The target is trafficking protein particle complex subunit 2-like protein from Parabasalia, shown here as a chain that may be only one domain of it. TRAPP complexes, to which such subunits belong, help direct vesicle traffic inside cells.

Target sequence: MFAVIGSNNLLFSLEMPSIDPSAADKMYQYQFMLYSSLDALDFSDPTAFHECIDTVDSNNISAYVTAGKTVFLLVHPRKKSDSIKKFFKHVHKAYTELLMNPFYQVGSIIENEKFKNTVLECSNLITG

The site centers on a target helix that offers M27, Y28, Q29, Q31, F32, Y35, S36, L38 and D39: aromatic and greasy surface, some polar groups, and an acid at one end. Beside it lie strand residues I5 and N9 to S13, with N8 and I109 in loops.

The binder is a three-helix miniprotein of 74 residues.

Starting binder sequence: SKREKRIRKYSKQFFQMRNLEELRKDRVILKRLHKKKKESPDADSPYNKRIIKYVELQLELVEKVIAEKEAAQN

Predicted complex (target, then binder):
């Protein structure tokens, strides 16, 4: 499961069955884990990539914090760190391209279909 | 608590992103999950108690969002 969190809002949420085939049965449990894991982030820390901010059962939660303090979150079955980092960097590029759209207001809900399709395509980078 | 307020906020925002058809399916799934967890032999474990409490919160929220969206259709 992948999510984008703004300063006060959930901006985007997407199930990723390609990396976790049990996601449909556990989506609501993953949401609880994702939202709880935000306590582990220190926004004074300049580090963008966080390999594992929380662990629940056989899953890790990874995070990517943008310069603008937008947070990308991913629940995954302990996939390789380098592949998760590569995924986040490609998704971050797609996010910065979305921000260049003058009709998109930063911090609003992400309804952009190109962004959604890019996240789904980038999920193929996640190996382990 | 601060964590509980955050979980409630993001859970409601998730449901607010969904249309009524999706929300009605969410409600069915959540009711089924709640029953399954309460009837489990492990229902009294500390972990499963937290999951049951969270599912009860999500059921409250999904009903509220359904009611809000149905009212907005009128």

In its modelled complex, helix 1 of the binder runs from R3 and R6, both paired with target D39, through Y10 and Q13 to F14 and M17. Helix 2 meets target Y28, and helix 3 reaches target Q29, Q31 and F32. Structures and effects alike are computed, not measured: each effect described rests on how a structure prediction model scores the interface.

The first round makes two changes, F14S + Y54W. In the starting binder, F14 on helix 1 packs against target S13, M27 and Q31, while Y54 on helix 3 packs against F32. Bearing both substitutions, the binder is predicted to bind the target far less strongly, so the start remains the running best. The model settles on no reliable placement for either new side chain. Serine gives up F14's large apolar surface, which may contribute, but the pair cannot be separated.

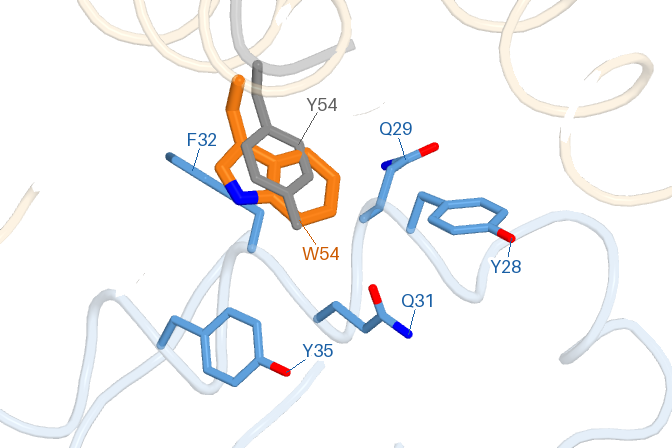
Close-up of Y54W, with the old side chain in gray, the new one in orange and target residues Y28, Q29, Q31, F32 and Y35 in blue. Only one of the repeated predictions is pictured each time, with dashes for its possible hydrogen bonds; only those that persist from model to model count as bonds in the text.

The next round combines R3Y + I51L. R3, near the start of helix 1, forms a salt bridge with target D39; I51 on helix 3 packs on Q29. With both changes, predicted binding improves over the running best, and this design is carried forward. Y3 now hydrogen-bonds to target S36, and L51 packs on F32. An apolar leucine plausibly suits that aromatic neighbor, though the round does not show which change matters.

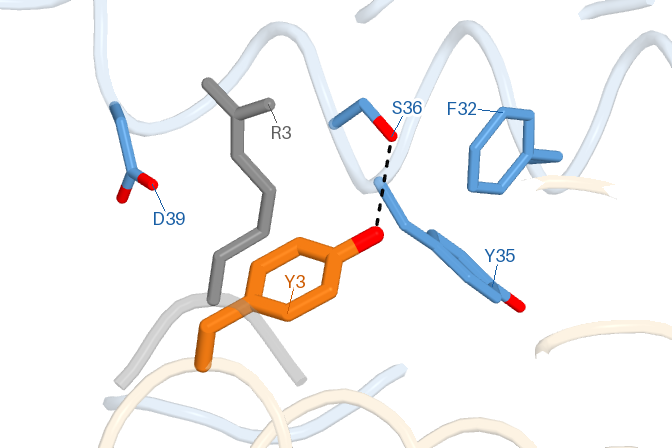
Close-up of R3Y beside target residues F32, Y35, S36 and D39.

L51K then tests the new leucine, which packs on target F32. Taken on its own, L51K appears in the predictions to disfavor binding strongly, and L51 stays. The lysine only brushes target Q29 and D57. A likely reason is that a charged side chain is a poor substitute for apolar contact with F32.

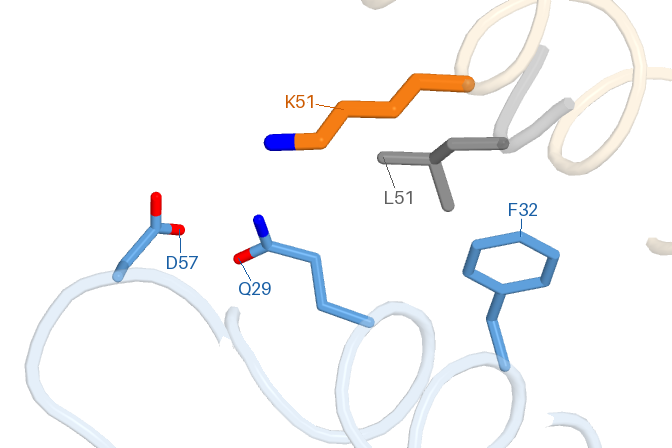
Close-up of L51K with target residues Q29, F32 and D57.

Two helix 1 positions change in the following round, R6L + I7W. R6 has a salt bridge with target D39, a hydrogen bond to the backbone of Y35 and packing on L38; I7 packs on Y35. The predicted call for the pair is worse, and the running best stands. L6 finds no lasting partner on the target, while W7 packs on F32. Leucine cannot replace arginine's charge, a plausible part of the loss, but tryptophan's share is unknown.

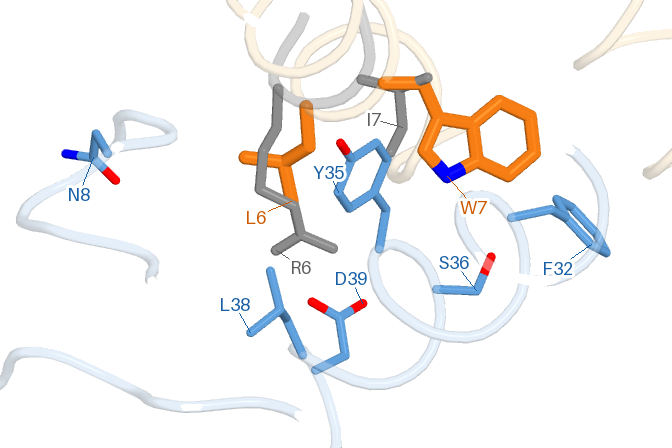
Close-up of R6L + I7W with target residues N8, F32, Y35, S36, L38 and D39.

I7 changes again, this time in I7Q + L33M. I7 packs on target Y35, and L33 on helix 2 packs on Q29. Bearing this pair, the binder is predicted to bind the target less strongly, and neither change is kept. Q7 makes only glancing contact with F32, Y35 and S36, whereas M33 still packs on Q29. Polar glutamine may suit the aromatic surface less well than isoleucine, but the pairing leaves that unproven.

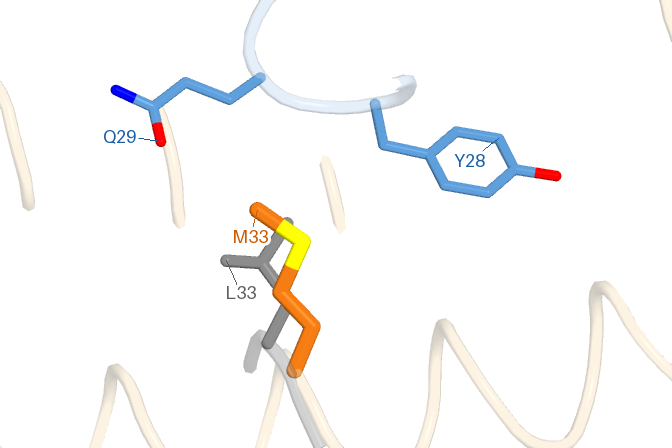
Close-up of L33M with target residues Y28 and Q29.

The next pair is L30F + R50M. L30 on helix 2 packs on target Y28, and R50 on helix 3 packs on F32. Predicted binding deteriorates sharply versus the running best, which is retained. Both new side chains keep their predecessors' partners, but contacts elsewhere disappear: F15 with Y28, L33 with Q29, and Y47 with V56. The larger phenylalanine may disturb its surroundings, though R50M could equally be responsible.

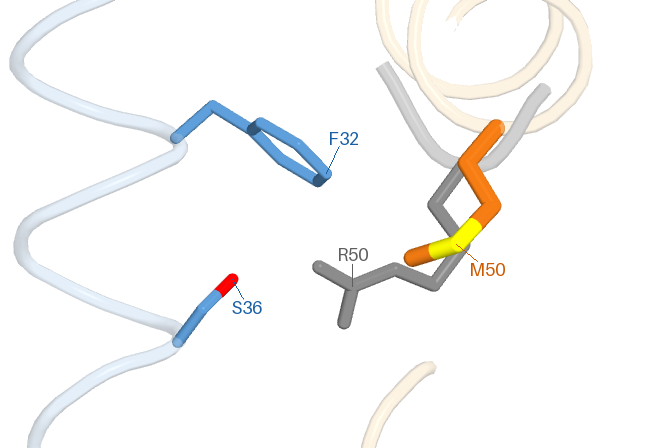
Close-up of R50M with target residues F32 and S36.

Q58K is a single change on helix 3, where Q58 lightly touches target Y28 and Q31. Taken on its own, it appears in the predictions to disfavor binding strongly, so glutamine remains. Yet K58 packs on Y28 and hydrogen-bonds to Q31, apparently a fuller set of contacts than before. The contacts do not explain this result.

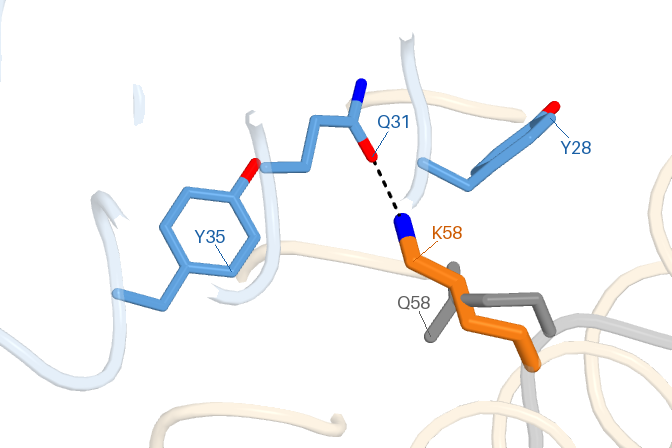
Close-up of Q58K with target residues Y28, Q31 and Y35.

K9R + L30F comes next. K9 on helix 1 hydrogen-bonds to target N9 and to the backbone of N8, and L30 packs on Y28. The predicted call is much worse, and both original residues stay. Neither new side chain has a dependable modelled position, so no new contacts can be read. Arginine keeps lysine's positive charge, so loss of charge cannot be the reason.

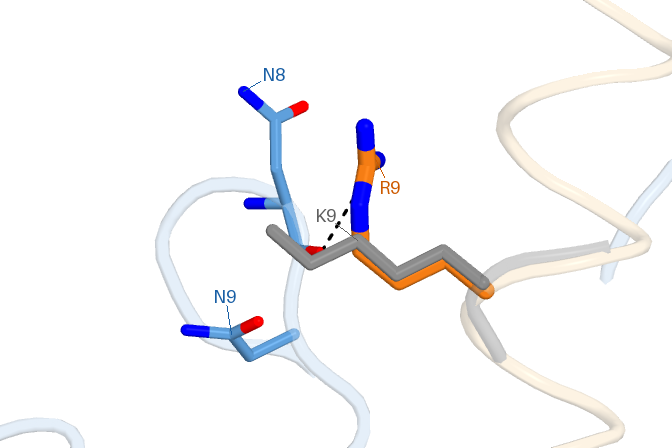
Close-up of K9R with target residues N8 and N9.

L30F returns with a different partner in L30F + Y47F. L30 packs on target Y28; Y47, on helix 3, packs on F32 and V56. Bearing these two changes, the binder is predicted to bind the target far less strongly, and the running best is unchanged. Again the model places neither side chain with confidence. Y47F removes only a hydroxyl, but its effect cannot be separated from that of the bulkier residue at 30.

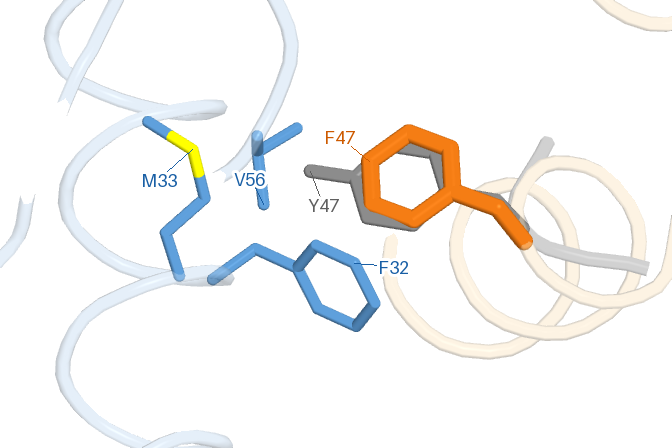
Close-up of Y47F with target residues F32, M33 and V56.

Y54F is made alone. Y54 on helix 3 packs on target Q31, F32 and Y35 and also hydrogen-bonds to Q31. Predicted binding improves over the running best, and F54 is carried forward. The hydrogen bond is gone, while packing on all three target residues persists. This suggests that the aromatic ring is worth more here than the polar hydroxyl.

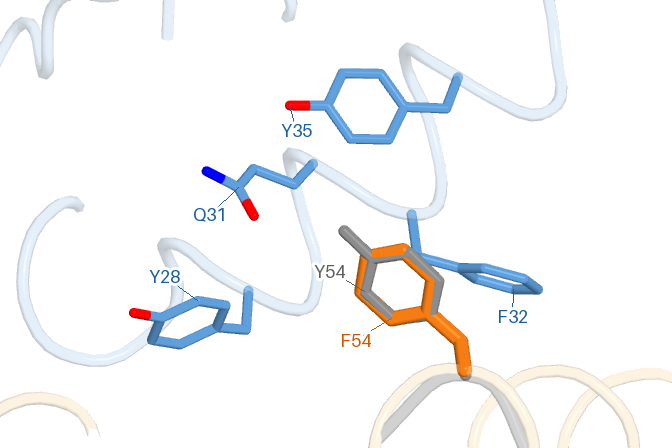
Close-up of Y54F with target residues Y28, Q31, F32 and Y35.

F14Y + Q58E follows. F14 packs on target L10, S13, M27, Y28 and Q31; Q58 lightly touches Y28 and Q31. Taken together, the changes appear in the predictions to disfavor binding, and both are dropped. Y14 keeps its packing except on Y28, while E58 makes the same slight contacts as glutamine. An added hydroxyl at 14 or a negative charge at 58 could be costly; the round cannot say which.

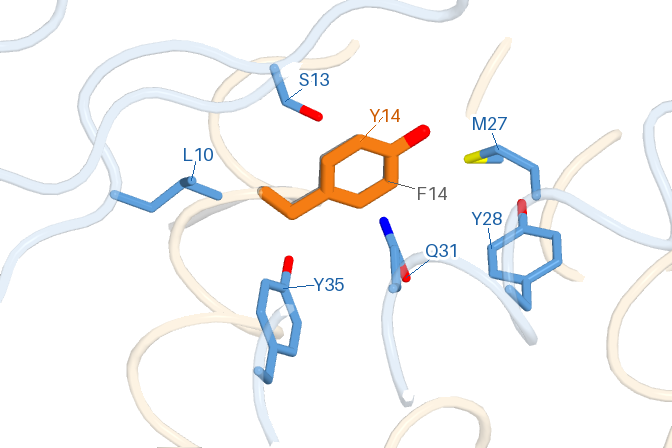
Close-up of F14Y with target residues L10, S13, M27, Y28, Q31 and Y35.

Y3R + F15L changes helix 1 twice. Y3 hydrogen-bonds to target S36, and F15 packs on Y28. The predicted call is better, and the pair joins the running best. R3 regains the salt bridge with D39, and L15 still packs on Y28. Opposite charges meeting at D39 offer a reasonable explanation, but the smaller apolar residue at 15 may matter as much.

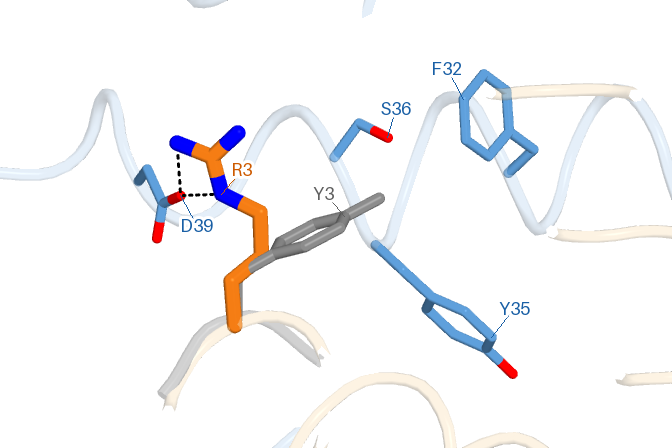
Close-up of Y3R with target residues F32, Y35, S36 and D39.

R6K swaps one positive side chain for another at a position where R6 forms a salt bridge with target D39. Bearing it, the binder is predicted to bind the target with about unchanged strength, and R6 is kept. K6 loses the salt bridge and merely grazes N8. Since R3 also pairs with D39, the acid may still be adequately matched.

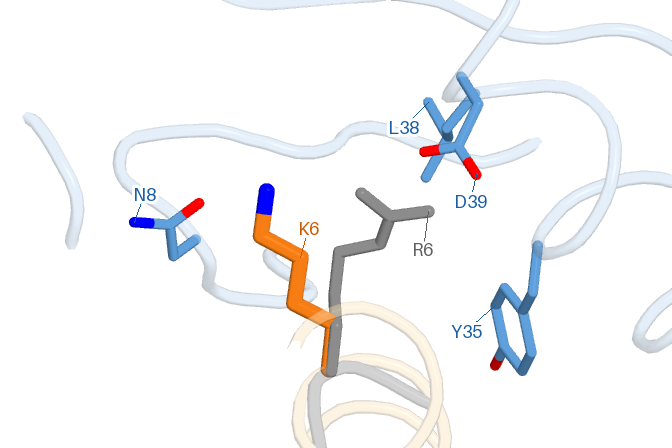
Close-up of R6K with target residues N8, Y35, L38 and D39.

F54V revisits helix 3, where F54 packs on target Y28, Q31, F32 and Y35. Predicted binding deteriorates greatly versus the running best, and phenylalanine stays. V54 retains only F32. The small, non-aromatic side chain probably covers too little of this surface.

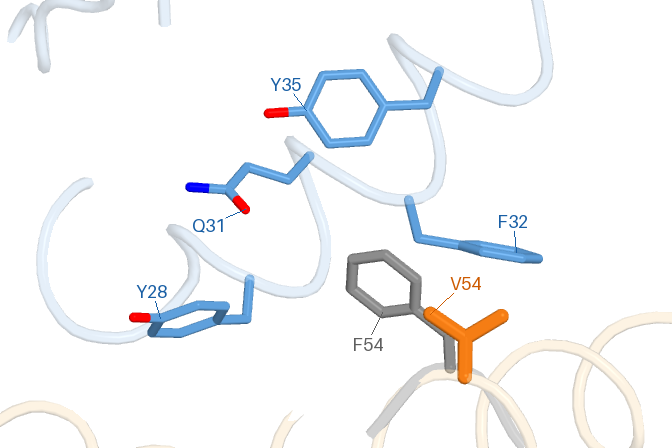
Close-up of F54V with target residues Y28, Q31, F32 and Y35.

In L15E + Q58L, both original residues pack on target Y28. Taken together, the changes appear in the predictions to disfavor binding strongly, and neither is kept. E15 hydrogen-bonds to Y28 and L58 packs on it, but F14 loses its own packing there. A charge at 15 may fit poorly where an apolar side chain sat, though Q58L is not excluded as the cause.

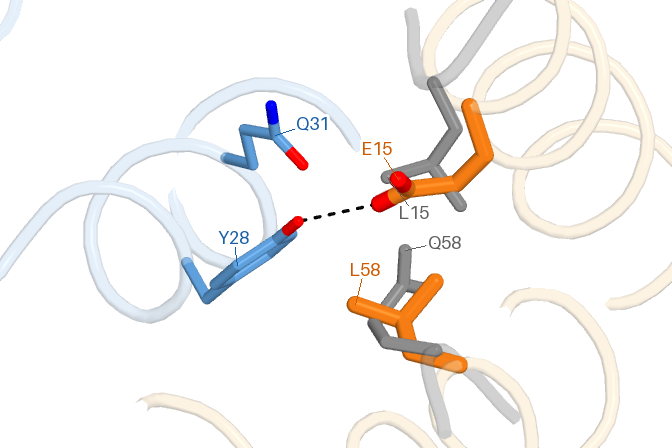
Close-up of L15E + Q58L with target residues Y28 and Q31.

The last round is L15R + R18Q. L15 packs on target Y28, and R18, in the loop after helix 1, packs on M27. The predicted call is much worse, so the running best stands. No trustworthy placement emerges for either new residue. Arginine at 15 replaces apolar surface with charge, a possible cause, but R18Q changes at the same time.

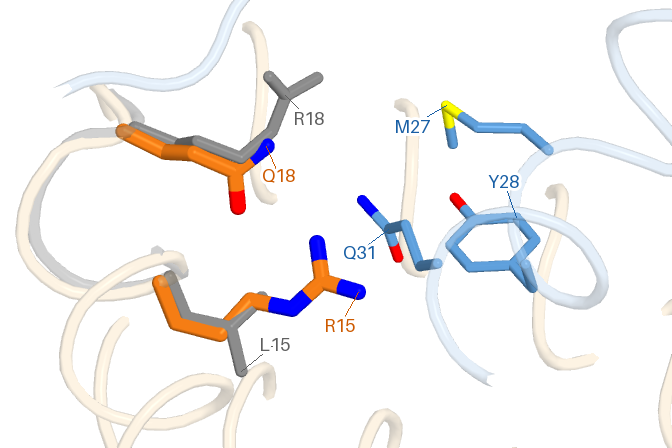
Close-up of L15R + R18Q with target residues M27, Y28 and Q31.

The overall best is therefore the design reached with Y3R + F15L. It differs from the start by F15L, I51L and Y54F, has its original arginine at position 3, and is predicted to bind far more strongly than the starting binder.

Final binder sequence: SKREKRIRKYSKQFLQMRNLEELRKDRVILKRLHKKKKESPDADSPYNKRLIKFVELQLELVEKVIAEKEAAQN

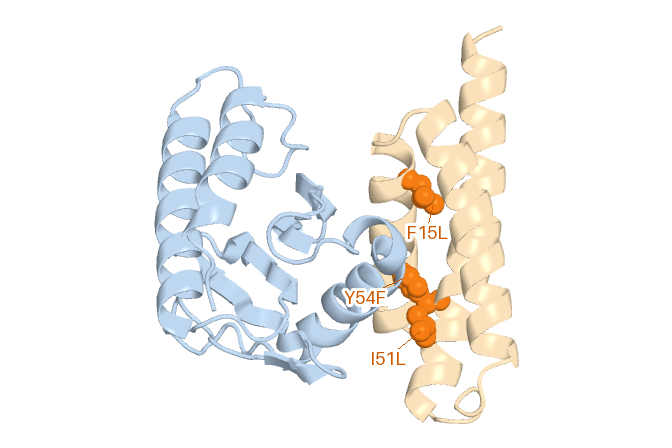
The whole final complex, with the target in pale blue, the binder in pale orange and the side chains that differ from the start as orange spheres.

What the predictions favor, above all, is apolar and aromatic cover over the target's Y28, F32 and Y35. Binder position 54 gives the clearest lesson: phenylalanine beats tyrosine, and valine is far too little. Position 51 wants leucine against F32, not lysine. Position 15 accepts phenylalanine or leucine facing Y28; glutamate and arginine appear only in pairs that fare far worse, so avoiding charge there is sensible but not isolated.

At the acidic end, arginine at position 3 can pair with D39, but tyrosine also appears in an improved design, so the preference is tentative. Position 6 tolerates arginine or lysine; leucine is doubtful, having failed alongside another change. K9 and Q13 supply hydrogen bonds around N8, N9 and L10. Q13 is untested, and K9R is tried only with L30F.

The predictions also favor keeping glutamine at 58: lysine alone is strongly unfavorable despite good-looking contacts, while glutamate and leucine occur only in losing pairs. L30 is best left alone, since phenylalanine there accompanies three large losses, and F14 is best kept too, though neither position is tested singly. The broader caution is to avoid putting charge where the target wants apolar cover, and not to judge a change by its contacts alone.